# A nanobody against a PAS domain-containing protein

The surface covered by this nanobody, on a PAS domain-containing protein from Denitrobaculum tricleocarpae, comprised helices and neighboring loops, with aromatic side chains set among polar and charged ones. All structures and binding effects described here were computed, not measured.

Target sequence: MSDSASWDLADQIAKENFSQLNQLHIDNGVSPPKVVWQPRGRDLQHEQLQFLLAYWKNLSDGDGRVAADEIDPLNMWPALGFVILVDVVEGGEDFRVRVYGSAIAQSVDVDVTGKLISETPWQGVVMDFFYAVYRAVLIRPEPLYTEHEPPADVGVKLWHRLMLPLGGADGKICRVLVGNVPGEWRKPVKDGED

Starting nanobody: QVQLVESGGGSVQAGGSLRLSCAASGSLSDFGILGWFRQAPGKEREGVAALFTSNGFTYYADSVKGRFTVSLDNAKNTVYLQMNSLKPEDTALYYCAAMLPRGLRSGSGGRWDYWGQGTQVTVSA

In silico complex, binder last:
Amino acid sequence: MSDSASWDLADQIAKENFSQLNQLHIDNGVSPPKVVWQPRGRDLQHEQLQFLLAYWKNLSDGDGRVAADEIDPLNMWPALGFVILVDVVEGGEDFRVRVYGSAIAQSVDVDVTGKLISETPWQGVVMDFFYAVYRAVLIRPEPLYTEHEPPADVGVKLWHRLMLPLGGADGKICRVLVGNVPGEWRKPVKDGED
Amino acid sequence: QVQLVESGGGSVQAGGSLRLSCAASGSLSDFGILGWFRQAPGKEREGVAALFTSNGFTYYADSVKGRFTVSLDNAKNTVYLQMNSLKPEDTALYYCAAMLPRGLRSGSGGRWDYWGQGTQVTVSA
Repeated sequence: MSDSASWDLADQIAKENFSQLNQLHIDNGVSPPKVVWQPRGRDLQHEQLQFLLAYWKNLSDGDGRVAADEIDPLNMWPALGFVILVDVVEGGEDFRVRVYGSAIAQSVDVDVTGKLISETPWQGVVMDFFYAVYRAVLIRPEPLYTEHEPPADVGVKLWHRLMLPLGGADGKICRVLVGNVPGEWRKPVKDGED
Repeated sequence: QVQLVESGGGSVQAGGSLRLSCAASGSLSDFGILGWFRQAPGKEREGVAALFTSNGFTYYADSVKGRFTVSLDNAKNTVYLQMNSLKPEDTALYYCAAMLPRGLRSGSGGRWDYWGQGTQVTVSA
């Protein structure tokens, strides 16, 4: 989709209007994502995500903001393998993967550390989804929880993803701390043989 | 500067129990997160357990889940690690650590601000 359409979709997501996001997925034969602003602990089935949310909140100021220099995901041992650290590039024109957790890389059989999202091998509606939700977090700098279906060649059927905004010195979001855990696996094709 | 001092380490046979204590020179309620780490010889330090003081949330490494329990006694200003069903793989130097919340931190983000010197746990087969 165009950058203008992507930013319009991000604005709708920030306003909790998911109808166009859902229709985009349906039109591409993919199940619509779940999107939850300001998730609570009970909204997070995985204790790794519960840890990340609690960790982020521990470092938040009175305005609910966390500065990027308060976070070092390499010292967040309990969730390290499921963490993605993403730099905002040129105000959200693109995003760079700074850290890509080893458990995630193993699950998708590729390590995208150092790559821009535009340089990853993923295509189609999942890319439109990624740009729209990252841009939505720039518009509305609050915790965002999503559940989405990756491309069919990934062993994970449903990702459970927590996105936590991190501010720079100017108060703008410069980085996103992401927890990304498999919520559901695709069933292997059994040799149904017998 | 806060000081953390671990105690309660020792030698035990597999299947046994030990309780580690960590005393602090400052109030533990001033920290946001309290943690236990361990380091076996020739290995990197790894996290074992964490406790969030604001809401009591606890988190455990998969290798110790169900066997270890972290707790905080505010009256004694002490954090504990109860270790049950110990295995030889649990042999390590165990460290207590604490992380301040943002409003009380003096600088470096993302790091555990204070560490104890460690107490040895040895589990024989």

Residues are numbered sequentially along each chain, not by an antibody scheme. Each mutant was made from, and compared with, the best design so far.

## Glutamine in place of Ala50

I would call glutamine in place of binder Ala50 a predicted loss for binding. This CDR2 alanine had only grazed target Phe51 and Trp77, and the mutant had no reliable pose. A longer, polar side chain probably fitted poorly beside those rings.

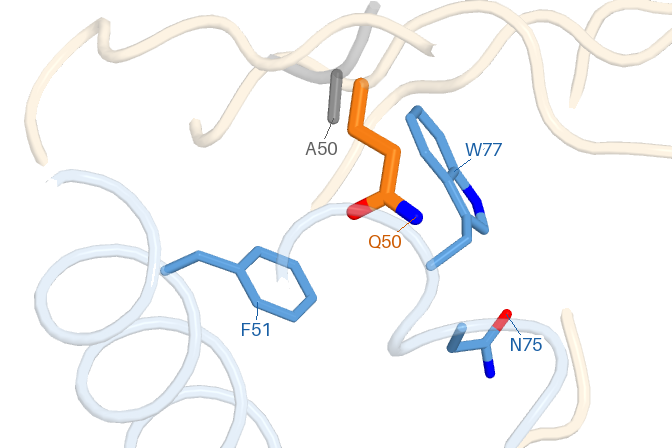
Glutamine in place of Ala50 near target Phe51, Asn75 and Trp77, with the old side chain gray, the new orange and target residues blue. The close-ups each come from a single predicted structure, whose polar contacts are dashed; some don't hold up in repeat predictions, and the text doesn't count them.

## Isoleucine in place of Phe57

With isoleucine in place of binder Phe57, predicted affinity fell steeply. The CDR2 ring had rested against target Gln50 and Phe51, whereas the mutant could not be placed confidently. A branched aliphatic group was apparently no substitute for a flat aromatic face.

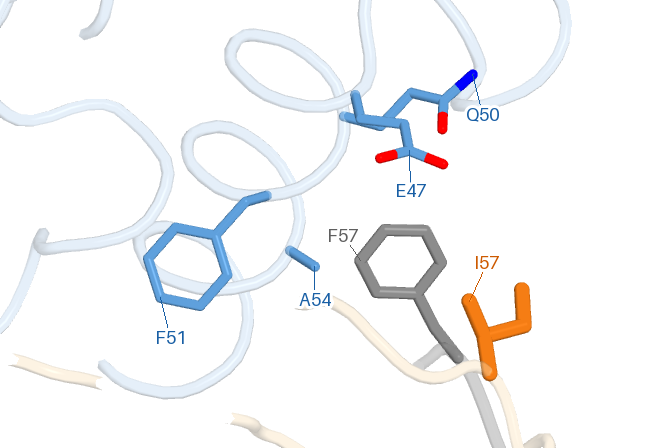
Isoleucine in place of Phe57, with target Glu47, Gln50, Phe51 and Ala54.

## Threonine in place of Gly32, tyrosine in place of Gly107

The mutant with threonine in place of binder Gly32 and tyrosine in place of Gly107 was judged strongly destabilizing for the modelled complex, and its pose was uncertain. Gly32 in CDR1 had brushed target Asn58, while Gly107 in CDR3 had no lasting contact. Either substitution might have crowded or stiffened its loop.

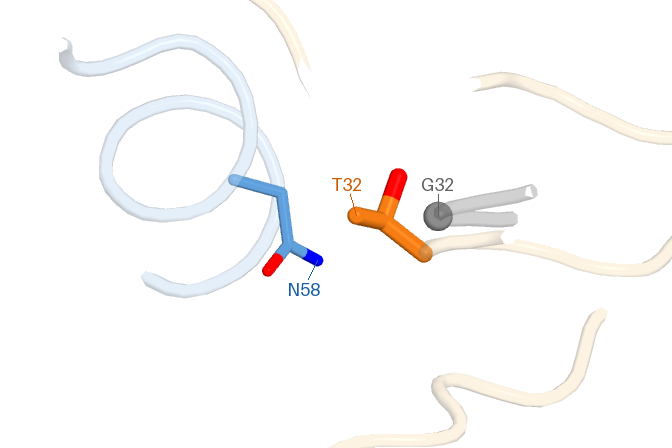
Threonine in place of Gly32, with target Asn58.

## Asparagine in place of Arg111

When introduced into CDR3, asparagine in place of Arg111 improved predicted binding and was carried forward. Arginine had scarcely met target Asn75, but the shorter amide hydrogen-bonded to it. That pairing seemingly outweighed the loss of a bond from the binder's Gly110 backbone to target Tyr55.

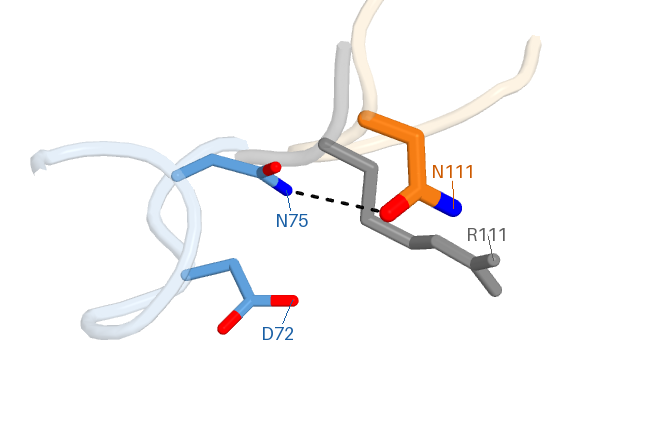
Asparagine in place of Arg111, with target Asp72 and Asn75.

## Leucine in place of Tyr59, serine in place of Gly110

Leucine in place of binder Tyr59, with serine in place of Gly110, counted as a heavy predicted loss and left no dependable pose. Tyr59 in CDR2 had lain against target Glu47, Gln48, Phe51, Trp77 and Pro78, hydrogen-bonding to the proline's backbone. Gly110's backbone had bonded to target Glu70 and Asn75. Leucine probably covered the tyrosine's patch poorly, although the two effects were not separated.

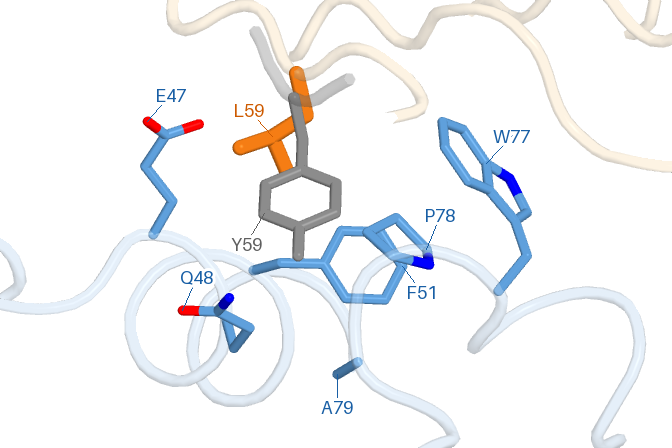
Leucine in place of Tyr59, with target Glu47, Gln48, Phe51, Trp77, Pro78 and Ala79.

## Asparagine in place of Tyr59, glutamate in place of Arg102

Computed affinity declined sharply with asparagine in place of binder Tyr59 and glutamate in place of Arg102, and no convincing pose emerged. Arg102 in CDR3 had bonded backbone to backbone with target Asn58, lain along Leu59 and Ser60, and formed a salt bridge with Asp61. Charge reversal beside that aspartate, loss of the tyrosine ring, or both could have been responsible.

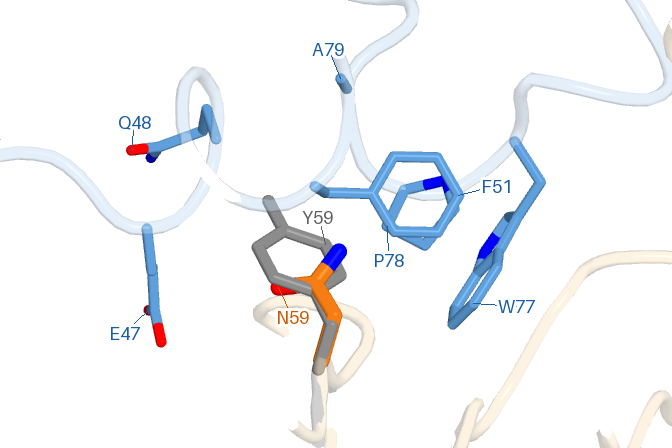
Asparagine in place of Tyr59, laid onto the earlier pose, with target Glu47, Gln48, Phe51, Trp77, Pro78 and Ala79.

## Glutamine in place of Met99, lysine in place of Leu100

For glutamine in place of binder Met99 and lysine in place of Leu100, the predicted verdict was severe destabilization of binding, with the pose unresolved. In CDR3, methionine had leaned on target Tyr55, and the leucine backbone had bonded to target Asn58. Losing hydrophobic character at either position may have unsettled this region.

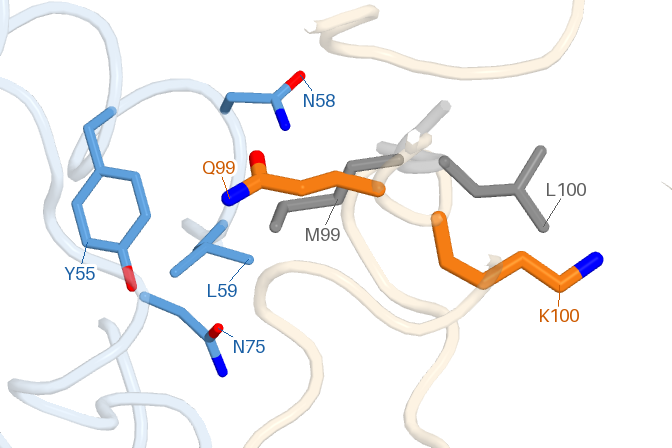
Glutamine in place of Met99 and lysine in place of Leu100, with target Tyr55, Asn58, Leu59 and Asn75.

## Proline in place of Phe52

Introduced into CDR2, proline in place of Phe52 strengthened predicted binding and was kept. It retained contact with target Phe51 and Ala54 but not Tyr55. Binder Ile33 gained packing against target Phe51 and Tyr55, as did Ala50 against Trp77, while binder Phe57 left Phe51. The compact ring plausibly let its neighbors settle closer.

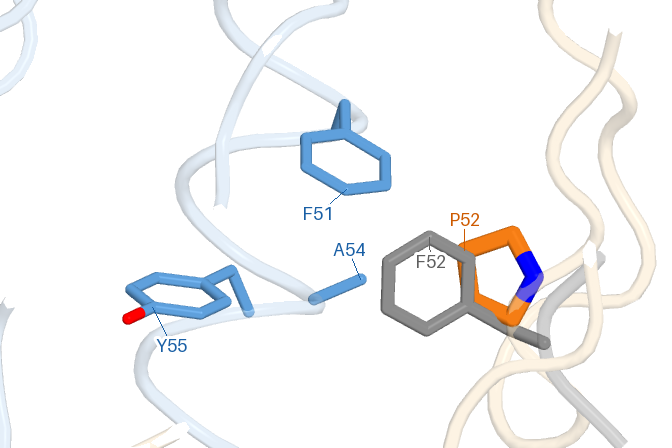
Proline in place of Phe52, with target Phe51, Ala54 and Tyr55.

## Asparagine in place of Gly110

I would call asparagine in place of binder Gly110 neutral for predicted binding, and glycine stayed. In the best design so far, its backbone bonded to target Tyr55 and Asn75, whereas asparagine merely skimmed Asn75. The contacts did not explain why this cost so little.

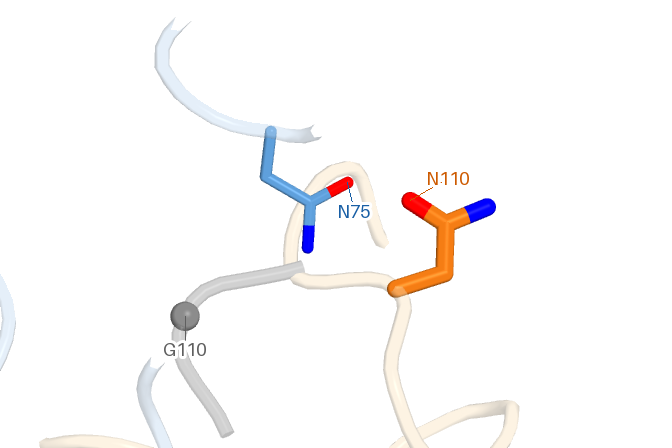
Asparagine in place of Gly110 near target Asn75, with the old binder laid onto the new pose.

## Tryptophan in place of Tyr59

With tryptophan in place of binder Tyr59, expected affinity hardly departed from the best design so far, so tyrosine remained. Tryptophan preserved packing against target Glu47, Gln50, Phe51 and Pro78, reached Ala54 and bonded to the Glu47 backbone. Binder Pro52, however, lost target Phe51 and Ala54, perhaps cancelling the gain.

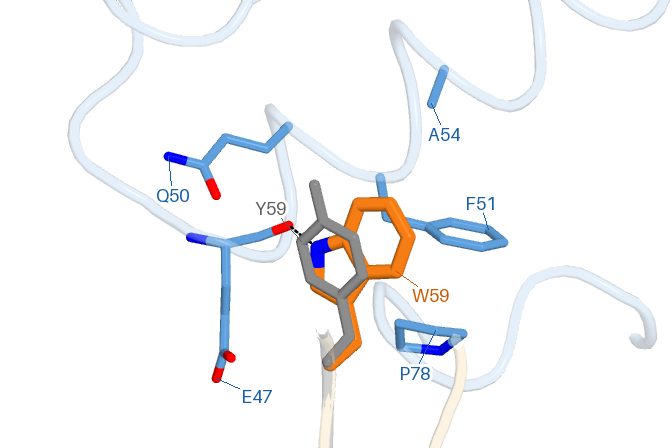
Tryptophan in place of Tyr59, with target Glu47, Gln50, Phe51, Ala54 and Pro78.

## Asparagine in place of Ser108

The mutant with asparagine in place of binder Ser108 was classed as neutral for modelled binding and was not retained. Neither side chain engaged the target steadily from this CDR3 position.

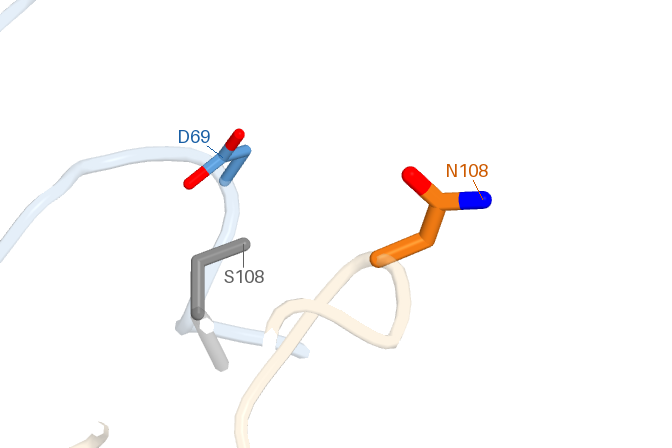
Asparagine in place of Ser108 near target Asp69, with the old binder laid onto the new pose.

## Alanine in place of Gly110

When introduced into the binder, alanine in place of Gly110 had no clear effect on predicted binding and was set aside. Like asparagine, it exchanged the backbone bonds to target Tyr55 and Asn75 for glancing contact with Asn75, suggesting that those bonds were dispensable.

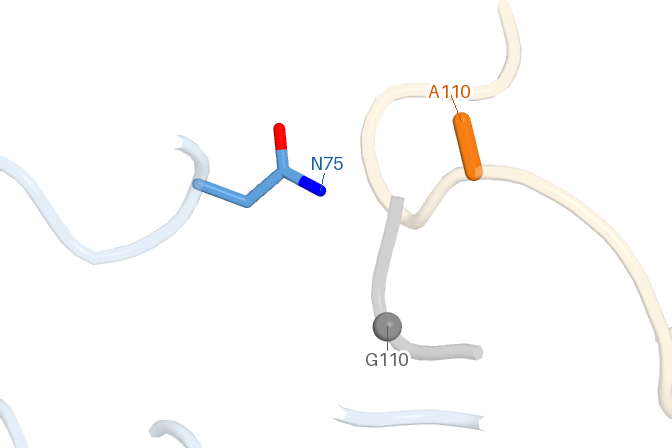
Alanine in place of Gly110 near target Asn75, with the old binder laid onto the new pose.

## Aspartate in place of Asn55, alanine in place of Pro101

Aspartate in place of binder Asn55, with alanine in place of Pro101, counted as a predicted win, and both were adopted. Before and after, CDR2 position 55 only brushed target Gln50 and Ala54, and CDR3 position 101 brushed Asn58. These contacts neither explained the gain nor showed which substitution supplied it.

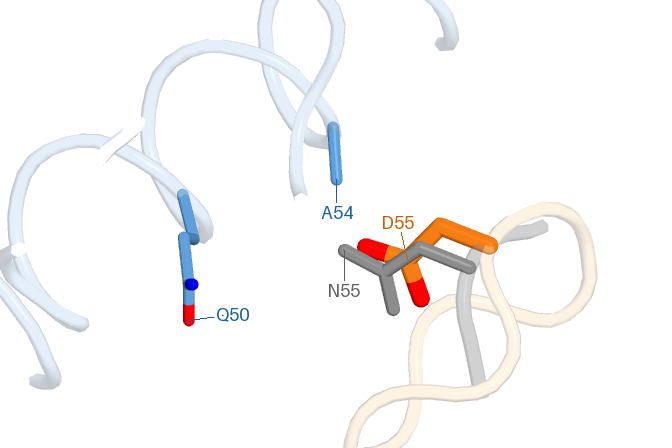
Aspartate in place of Asn55, with target Gln50 and Ala54.

## Isoleucine in place of Thr53, lysine in place of Arg102

Predicted affinity dropped far below the best design so far with isoleucine in place of binder Thr53 and lysine in place of Arg102. Position 53 in CDR2 had no steady target contact in either form. Arginine had hydrogen-bonded to the backbones of target Asn58 and Leu59 and lain against Leu59 and Ser60, but lysine only grazed Lys57, Asn58 and Ser60.

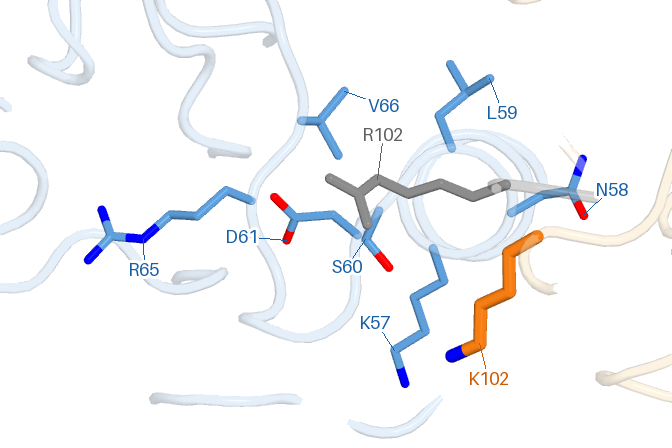
Lysine in place of Arg102, with target Lys57, Asn58, Leu59, Ser60, Asp61, Arg65 and Val66.

## Lysine in place of Arg102

On its own, lysine in place of binder Arg102 was judged strongly destabilizing for predicted binding and gave no trustworthy pose. Positive charge alone evidently did not suffice. Arginine's flat guanidinium group, with its several hydrogen-bond donors, probably suited the target's backbone around Leu59 better.

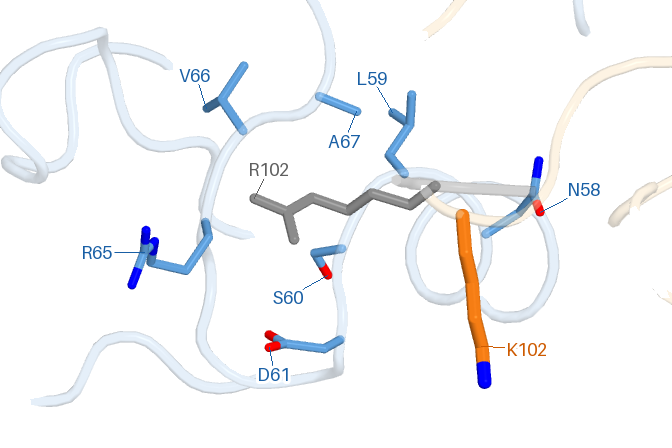
Lysine in place of Arg102, laid onto the earlier pose, with target Asn58, Leu59, Ser60, Asp61, Arg65, Val66 and Ala67.

## What the target favored

The best design overall carried proline in place of Phe52, aspartate in place of Asn55, alanine in place of Pro101 and asparagine in place of Arg111. Its interface was modelled confidently, and its predicted binding far exceeded that of the starting nanobody.

Final nanobody: QVQLVESGGGSVQAGGSLRLSCAASGSLSDFGILGWFRQAPGKEREGVAALPTSDGFTYYADSVKGRFTVSLDNAKNTVYLQMNSLKPEDTALYYCAAMLARGLRSGSGGNWDYWGQGTQVTVSA

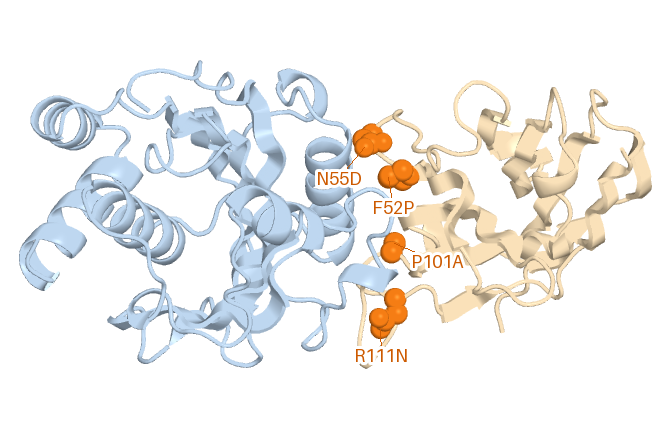
The final complex, with the target pale blue, the binder pale orange and substituted side chains as orange spheres.

The predictions favored nonpolar cover for target Phe51, Tyr55 and Trp77, supplied by binder Ile33, Phe37, Ala50, Pro52 and Met99, with compact side chains at 50 and 52. They also favored aromatic rings at binder positions 57 and 59, which finally rested against target Arg42 and the Glu47–Phe51–Pro78 patch, respectively. Among polar contacts, they preferred arginine at 102 against target Asn58 to Ser60, and a short amide at 111 for target Asn75.

Binder positions 108 and 110 tolerated modest changes. The predictions argued against glutamine at 50, isoleucine at 57 and lysine at 102. Less certainly, because these came in pairs, they discouraged nonaromatic residues at 59, glutamate at 102, polar residues at 99 and 100, and added bulk at 32 and 107.